Scientist: A phenylalanine on one of the target's strands lies against both helices of this minibinder. The target is V-type ATP synthase subunit F from unclassified Elusimicrobiota, possibly just one domain of it.

Target sequence: MMEILRFYCIGDEDTARGFRLAGVEGREVKTAEEAAQALEEAAARENCGVVIMTRAAAGLARAKVNEIRLQRARPLIVEI

Starting binder: PSRKEILEFLLDILEYNLEEQKEYLEEEIEKQERGEIPEEYREESDEYIKRLKKKIEILEQMKKGIEKELEELS

Colleague: Every structure and effect we discuss is a computed prediction, untested by experiment.

Scientist: The first round is p.Ile6Val. Binder Ile6, in the first helix, rests on target Phe19, Leu21 and Ala22. What happens?

Colleague: Predicted affinity is essentially unchanged, so the parent sequence stays. Val6 keeps target Phe19 and Ala22, while binder Pro1 picks up Leu21. The extra methyl group seems dispensable.

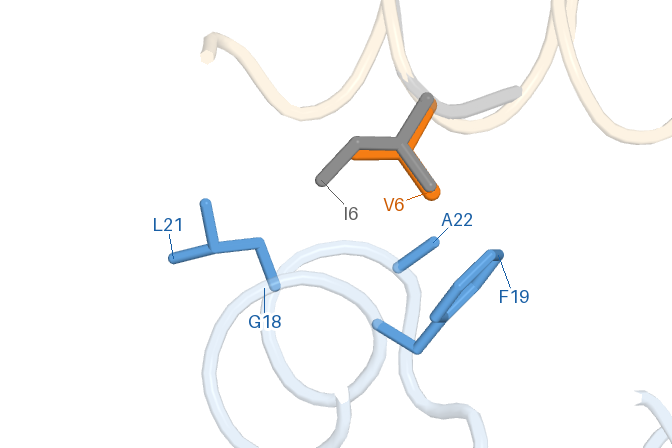
The p.Ile6Val mutation by target Phe19, Leu21 and Ala22, with the old side chain gray, the new one orange and target residues blue. Dashes in these pictures mark polar contacts in a single prediction; a bond that most other predictions lack is treated as absent in the text.

Scientist: And p.Asn17Tyr with p.Ile58Met? Asn17 touches target Leu76; Ile58, in the second helix, touches target Leu5 and Arg74.

Colleague: The predicted effect is negative. No reliable binding arrangement emerges, and neither mutation can be singled out.

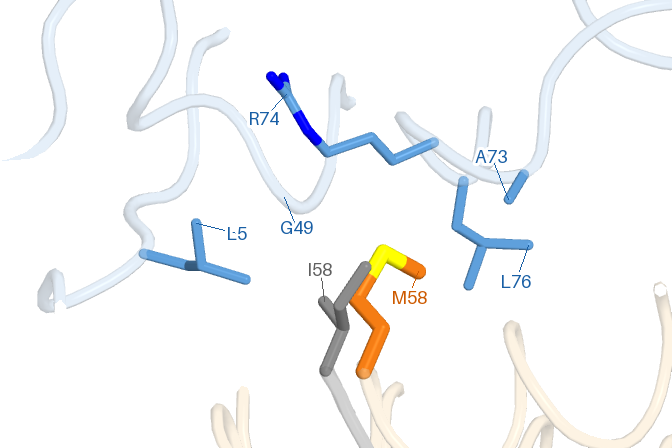
The p.Ile58Met mutation near target Leu5, Arg74 and Leu76.

Scientist: Binder Leu59 also meets target Leu76. What does p.Leu59Glu do?

Colleague: The modelled interaction gets weaker. Glutamate's placement is uncertain, but a charge probably suits this hydrophobic contact poorly.

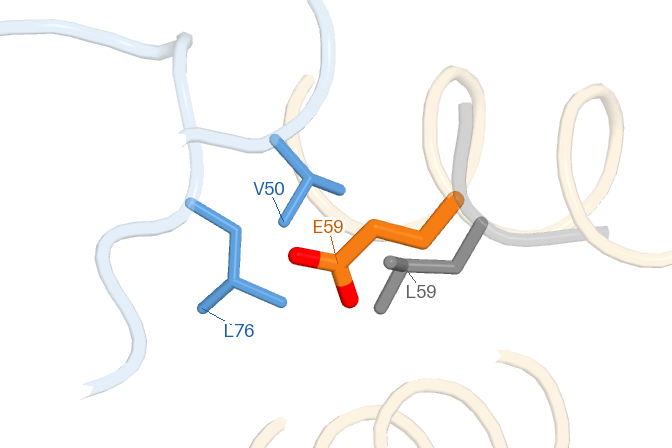
The p.Leu59Glu mutation beside target Val50 and Leu76.

Scientist: Next come p.Leu14Met and p.Arg51Ser. Leu14 sits against that strand phenylalanine, target Phe7, while Arg51 grazes target Leu70 through Ala73.

Colleague: Predicted affinity is lower. Without dependable new contacts, the cause could be either mutation.

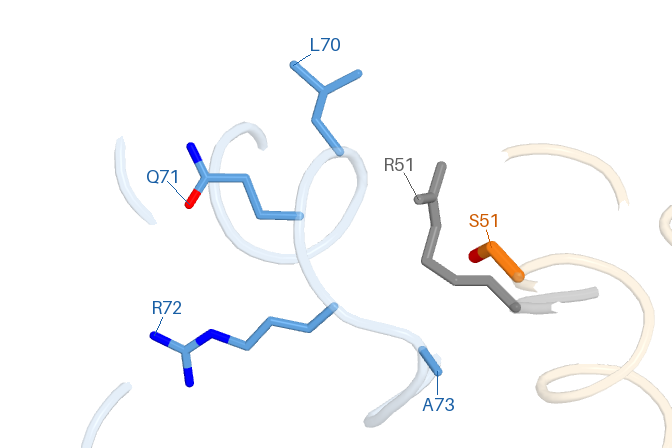
The p.Arg51Ser mutation alongside target Leu70 through Ala73.

Scientist: What if p.Leu59Phe puts a ring where leucine meets target Leu76?

Colleague: The predicted effect is negative, with the geometry unresolved. Since glutamate also loses, leucine's size and shape may matter as well as its hydrophobicity.

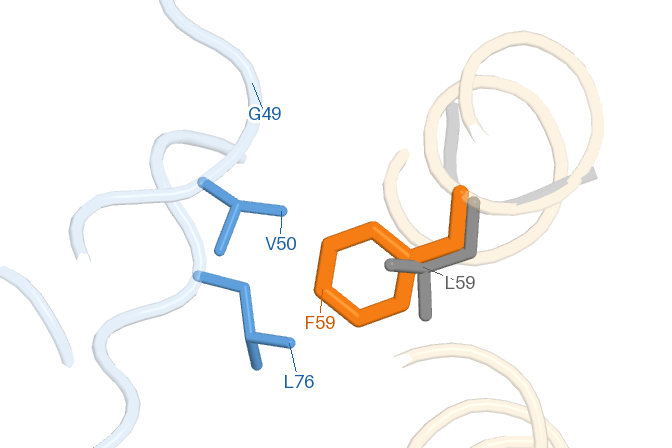
The p.Leu59Phe variant overlaid on the earlier design's pose, near target Gly49, Val50 and Leu76.

Scientist: How about p.Lys55Asn? Lys55 leans on Ala73 in a target loop.

Colleague: That weakens the modelled interaction. Asparagine's contacts are unclear; perhaps it cannot replace the packing of lysine's long carbon chain.

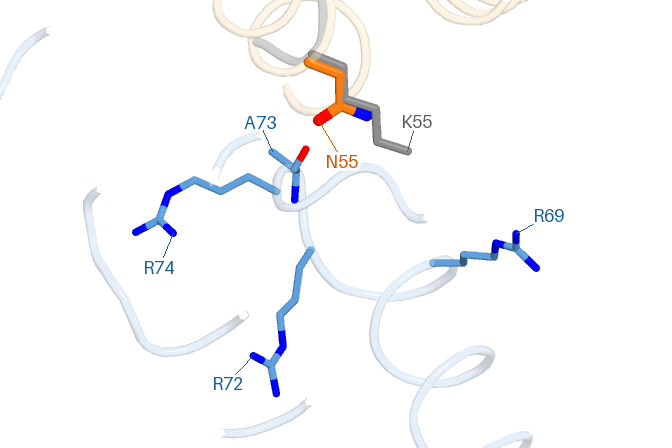
The p.Lys55Asn variant overlaid on the earlier design's pose, near target Arg72, Ala73 and Arg74.

Scientist: And p.Arg51Leu with p.Lys55Gly, replacing residues that both reach target Ala73?

Colleague: Predicted affinity is lower, and the binder's position is doubtful. Glycine removes a side chain and can loosen a helix, though leucine may contribute too.

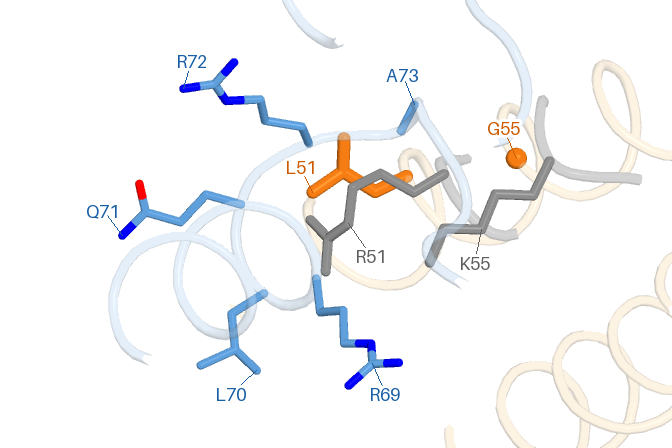
The p.Arg51Leu and p.Lys55Gly mutations by target Arg69 through Ala73.

Scientist: Then p.Ile6Asn comes with p.Phe9Met. Both original residues touch Phe19 on a target helix.

Colleague: Together their predicted effect is negative. No trustworthy contacts emerge, but adding polarity and removing a ring could erode hydrophobic packing.

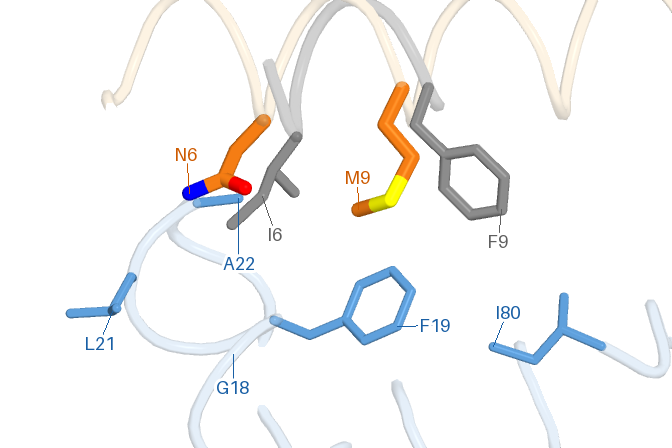
The p.Ile6Asn and p.Phe9Met mutations near target Phe19, Ala22 and Ile80.

Scientist: Still on the starting sequence, what about p.Arg3Lys with p.Ile6Val? Arg3 touches target Ala22, as does Ile6.

Colleague: Predicted affinity is much higher, and both enter the parent sequence. Lys3 meets target Leu21, and Val6 holds target Phe19 and Ala22. Elsewhere, binder Ile13 reaches target Ile52, and binder Arg51 hydrogen-bonds to the backbone of target Leu70. Valine alone is neutral, so lysine, by itself or with valine, probably helps the binder settle.

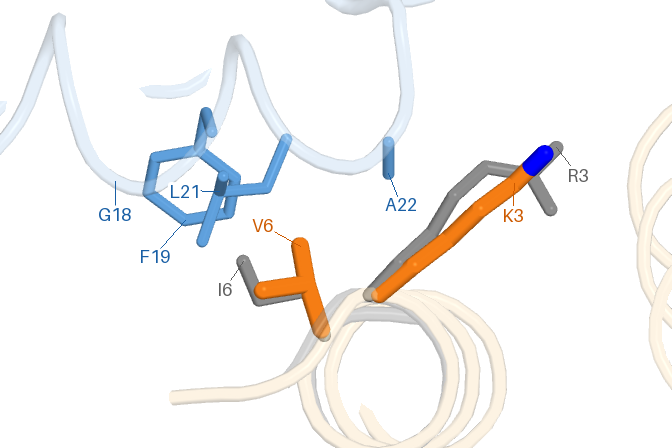
The p.Arg3Lys and p.Ile6Val mutations by target Phe19, Leu21 and Ala22.

Scientist: Now take p.Leu10Phe with p.Met62Gly. Leu10 touches target Phe7 and Phe19; Met62 touches target Leu5, Arg6, Phe7, Gly49 and Val50.

Colleague: The modelled interaction gets much weaker, with no convincing arrangement. The ring might crowd its neighbours, glycine might leave a cavity, or both.

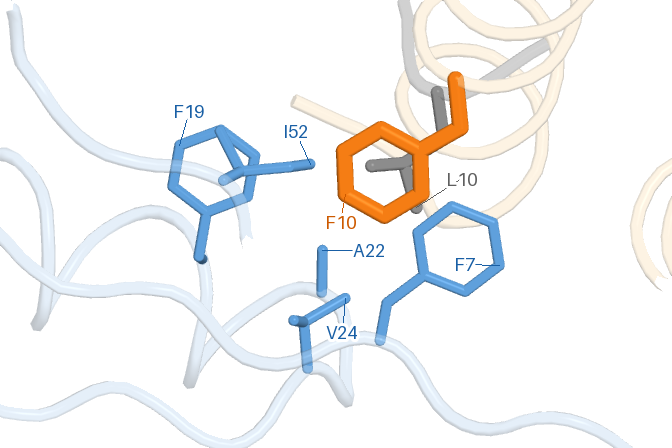
The p.Leu10Phe mutation among target Phe7, Phe19 and Ile52.

Scientist: Binder Ile58 now lies against target Leu5, Gly49 and Arg74. What follows from p.Ile58Phe?

Colleague: Lower predicted affinity. Phe58 keeps those partners and adds target Leu76, but binder Gln61 loses target Leu5. The ring may disturb neighbouring packing.

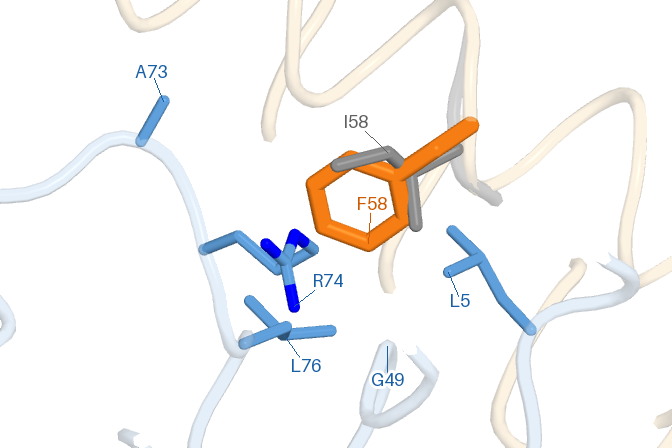
The p.Ile58Phe mutation among target Leu5, Gly49, Arg74 and Leu76.

Scientist: And p.Gly65Gln? Gly65, in the second helix, has no lasting target contact.

Colleague: The predicted effect is strongly positive, so this becomes the parent sequence. Gln65 rests against target Ile4 and hydrogen-bonds to the backbone of target Leu5. Binder Ile58 gains target Leu76, while binder Ile13 loses target Ile52. Glutamine's amide plausibly satisfies exposed backbone, and replacing glycine may steady the helix.

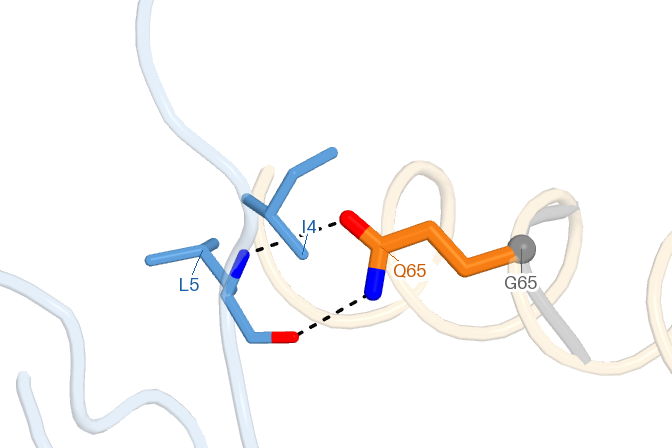
The p.Gly65Gln mutation beside target Ile4 and Leu5.

Scientist: What about p.Phe9Leu with p.Leu14Tyr? Phe9 contacts target Phe19 and Ile80, and Leu14 contacts target Phe7.

Colleague: Predicted affinity is far lower. Neither replacement can be placed reliably; either could spoil the fit around the target's rings.

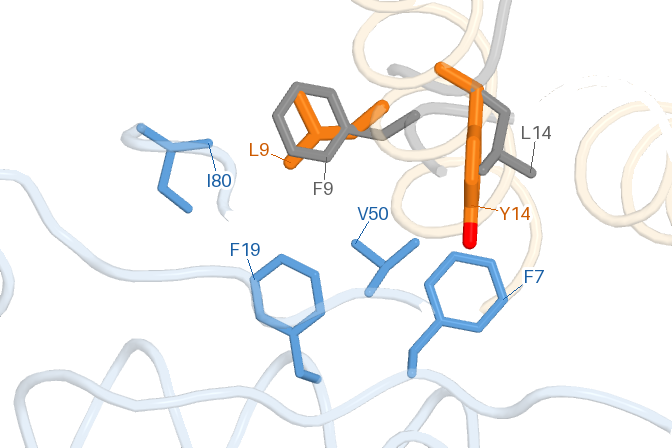
The p.Phe9Leu and p.Leu14Tyr mutations near target Phe7, Phe19 and Ile80.

Scientist: And p.Leu14Ala alone, at that same contact with target Phe7?

Colleague: Its predicted effect is strongly negative. Ala14 makes no persistent contact, suggesting that leucine's reach matters.

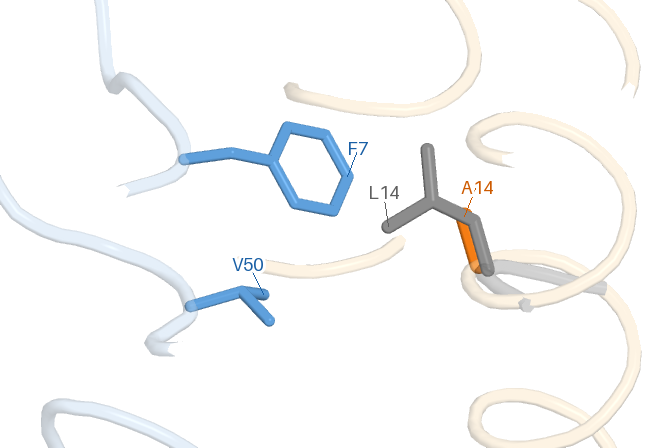
The p.Leu14Ala mutation by target Phe7 and Val50.

Scientist: Binder Gln61 hydrogen-bonds to the backbone of target Glu3 and touches target Leu5. How does p.Gln61Phe fare?

Colleague: The modelled interaction weakens sharply. Phe61 spreads over target Met2 through Leu5, but its ring cannot make that hydrogen bond. Broader packing apparently fails to compensate.

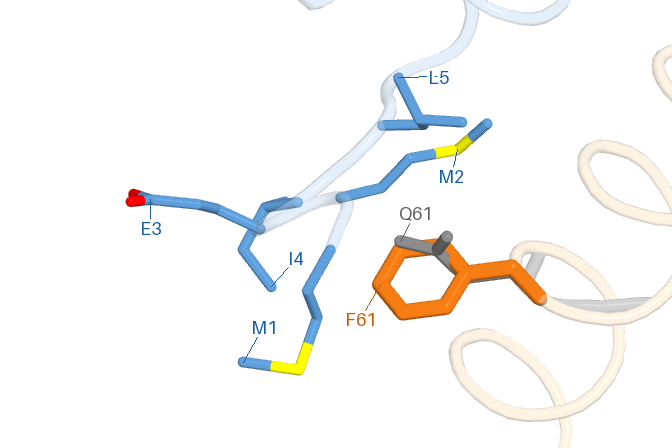
The p.Gln61Phe mutation alongside target Met1 through Leu5.

Scientist: Next is p.Met62Phe, where methionine nestles among target Leu5 through Phe7, Gly49 and Val50.

Colleague: Predicted affinity is much lower. The new contacts are uncertain, but a rigid ring may not fit where flexible methionine does.

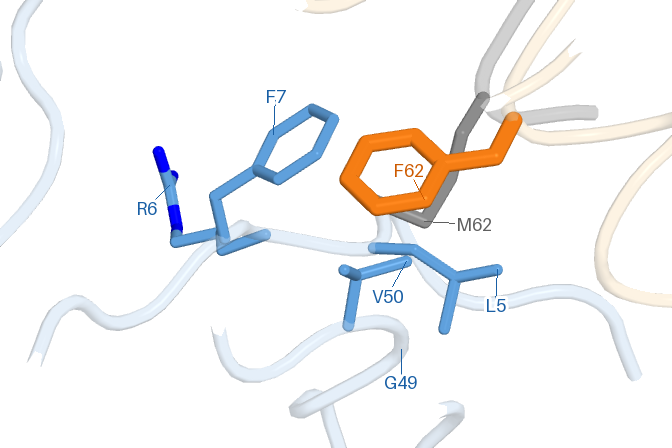
The p.Met62Phe mutation among target Leu5, Phe7, Gly49 and Val50.

Scientist: What of p.Lys54Ile with p.Ile56Val? Lys54 touches target Ala73, while Ile56 has no regular target partner.

Colleague: The modelled interaction gets stronger, and both join the parent sequence. Ile54 still touches target Ala73 and Val56 gains no partner, so the contacts neither explain the gain nor assign the credit.

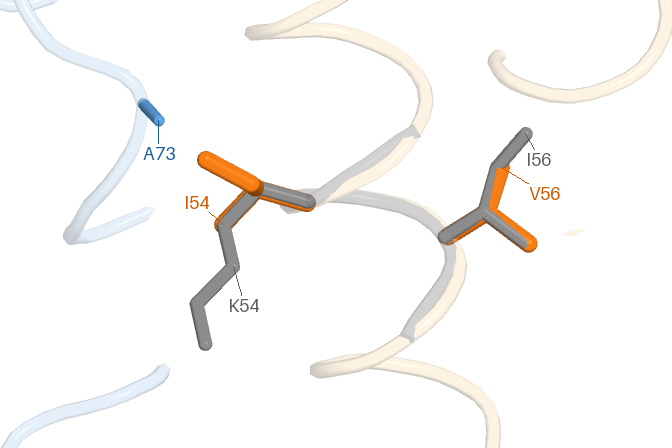
The p.Lys54Ile and p.Ile56Val mutations with target Ala73.

Scientist: And p.Glu57Gln? Glu57 makes no consistent target contact.

Colleague: Predicted affinity is about the same, and the parent sequence stands. Gln57 finds no stable partner either, so this charge seems unimportant.

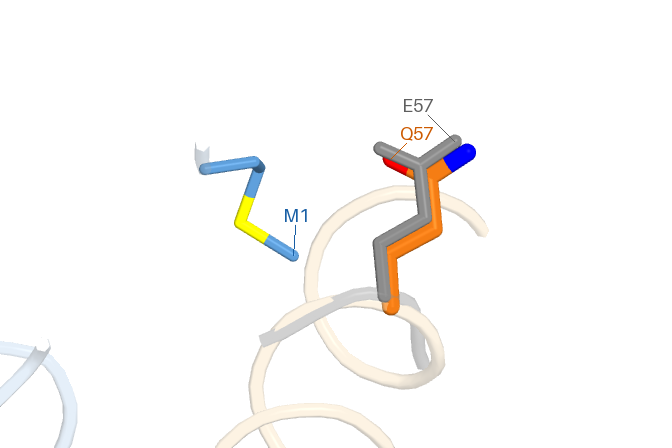
The p.Glu57Gln mutation with target Met1.

Scientist: Which design comes out best overall?

Colleague: The one carrying p.Arg3Lys, p.Ile6Val, p.Lys54Ile, p.Ile56Val and p.Gly65Gln. Its interface is confidently modelled, and its predicted affinity is far higher than at the start.

Final binder: PSKKEVLEFLLDILEYNLEEQKEYLEEEIEKQERGEIPEEYREESDEYIKRLKIKVEILEQMKKQIEKELEELS

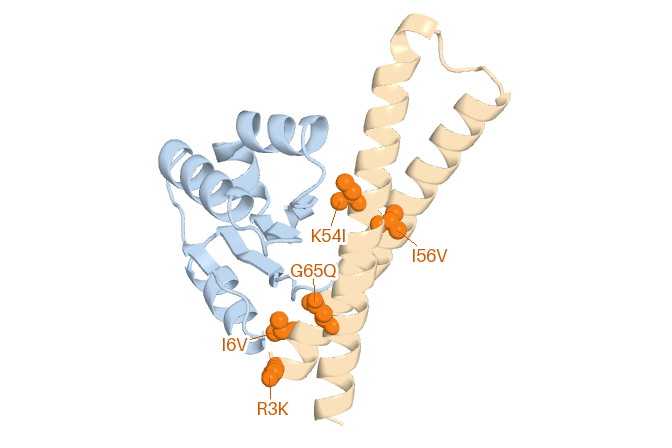
The final complex, with the target pale blue, the binder pale orange and side chains that differ from the start as orange spheres.

Scientist: So what does this target want from a binder?

Colleague: The predictions favor a closely fitted hydrophobic centre. Binder Leu10, Leu14, Met62 and Ile66 surround target Phe7; binder Val6, Phe9 and Leu10 cover target Phe19; and binder Ile58 and Leu59 meet target Leu76.

At the edges, they favor long polar side chains that hydrogen-bond to backbone: binder Gln61, Gln65 and Arg51 reach target Glu3, Leu5 and Leu70, respectively. They also favor keeping binder Lys55 by target Ala73, and the binder pairings of Lys3 with Val6 and Ile54 with Val56.

In the binder, they argue against phenylalanine at 58, 59, 61 or 62, glutamate at 59, alanine at 14 and asparagine at 55. Matching shape and keeping backbone hydrogen bonds appear to matter more here than simply touching more of the target.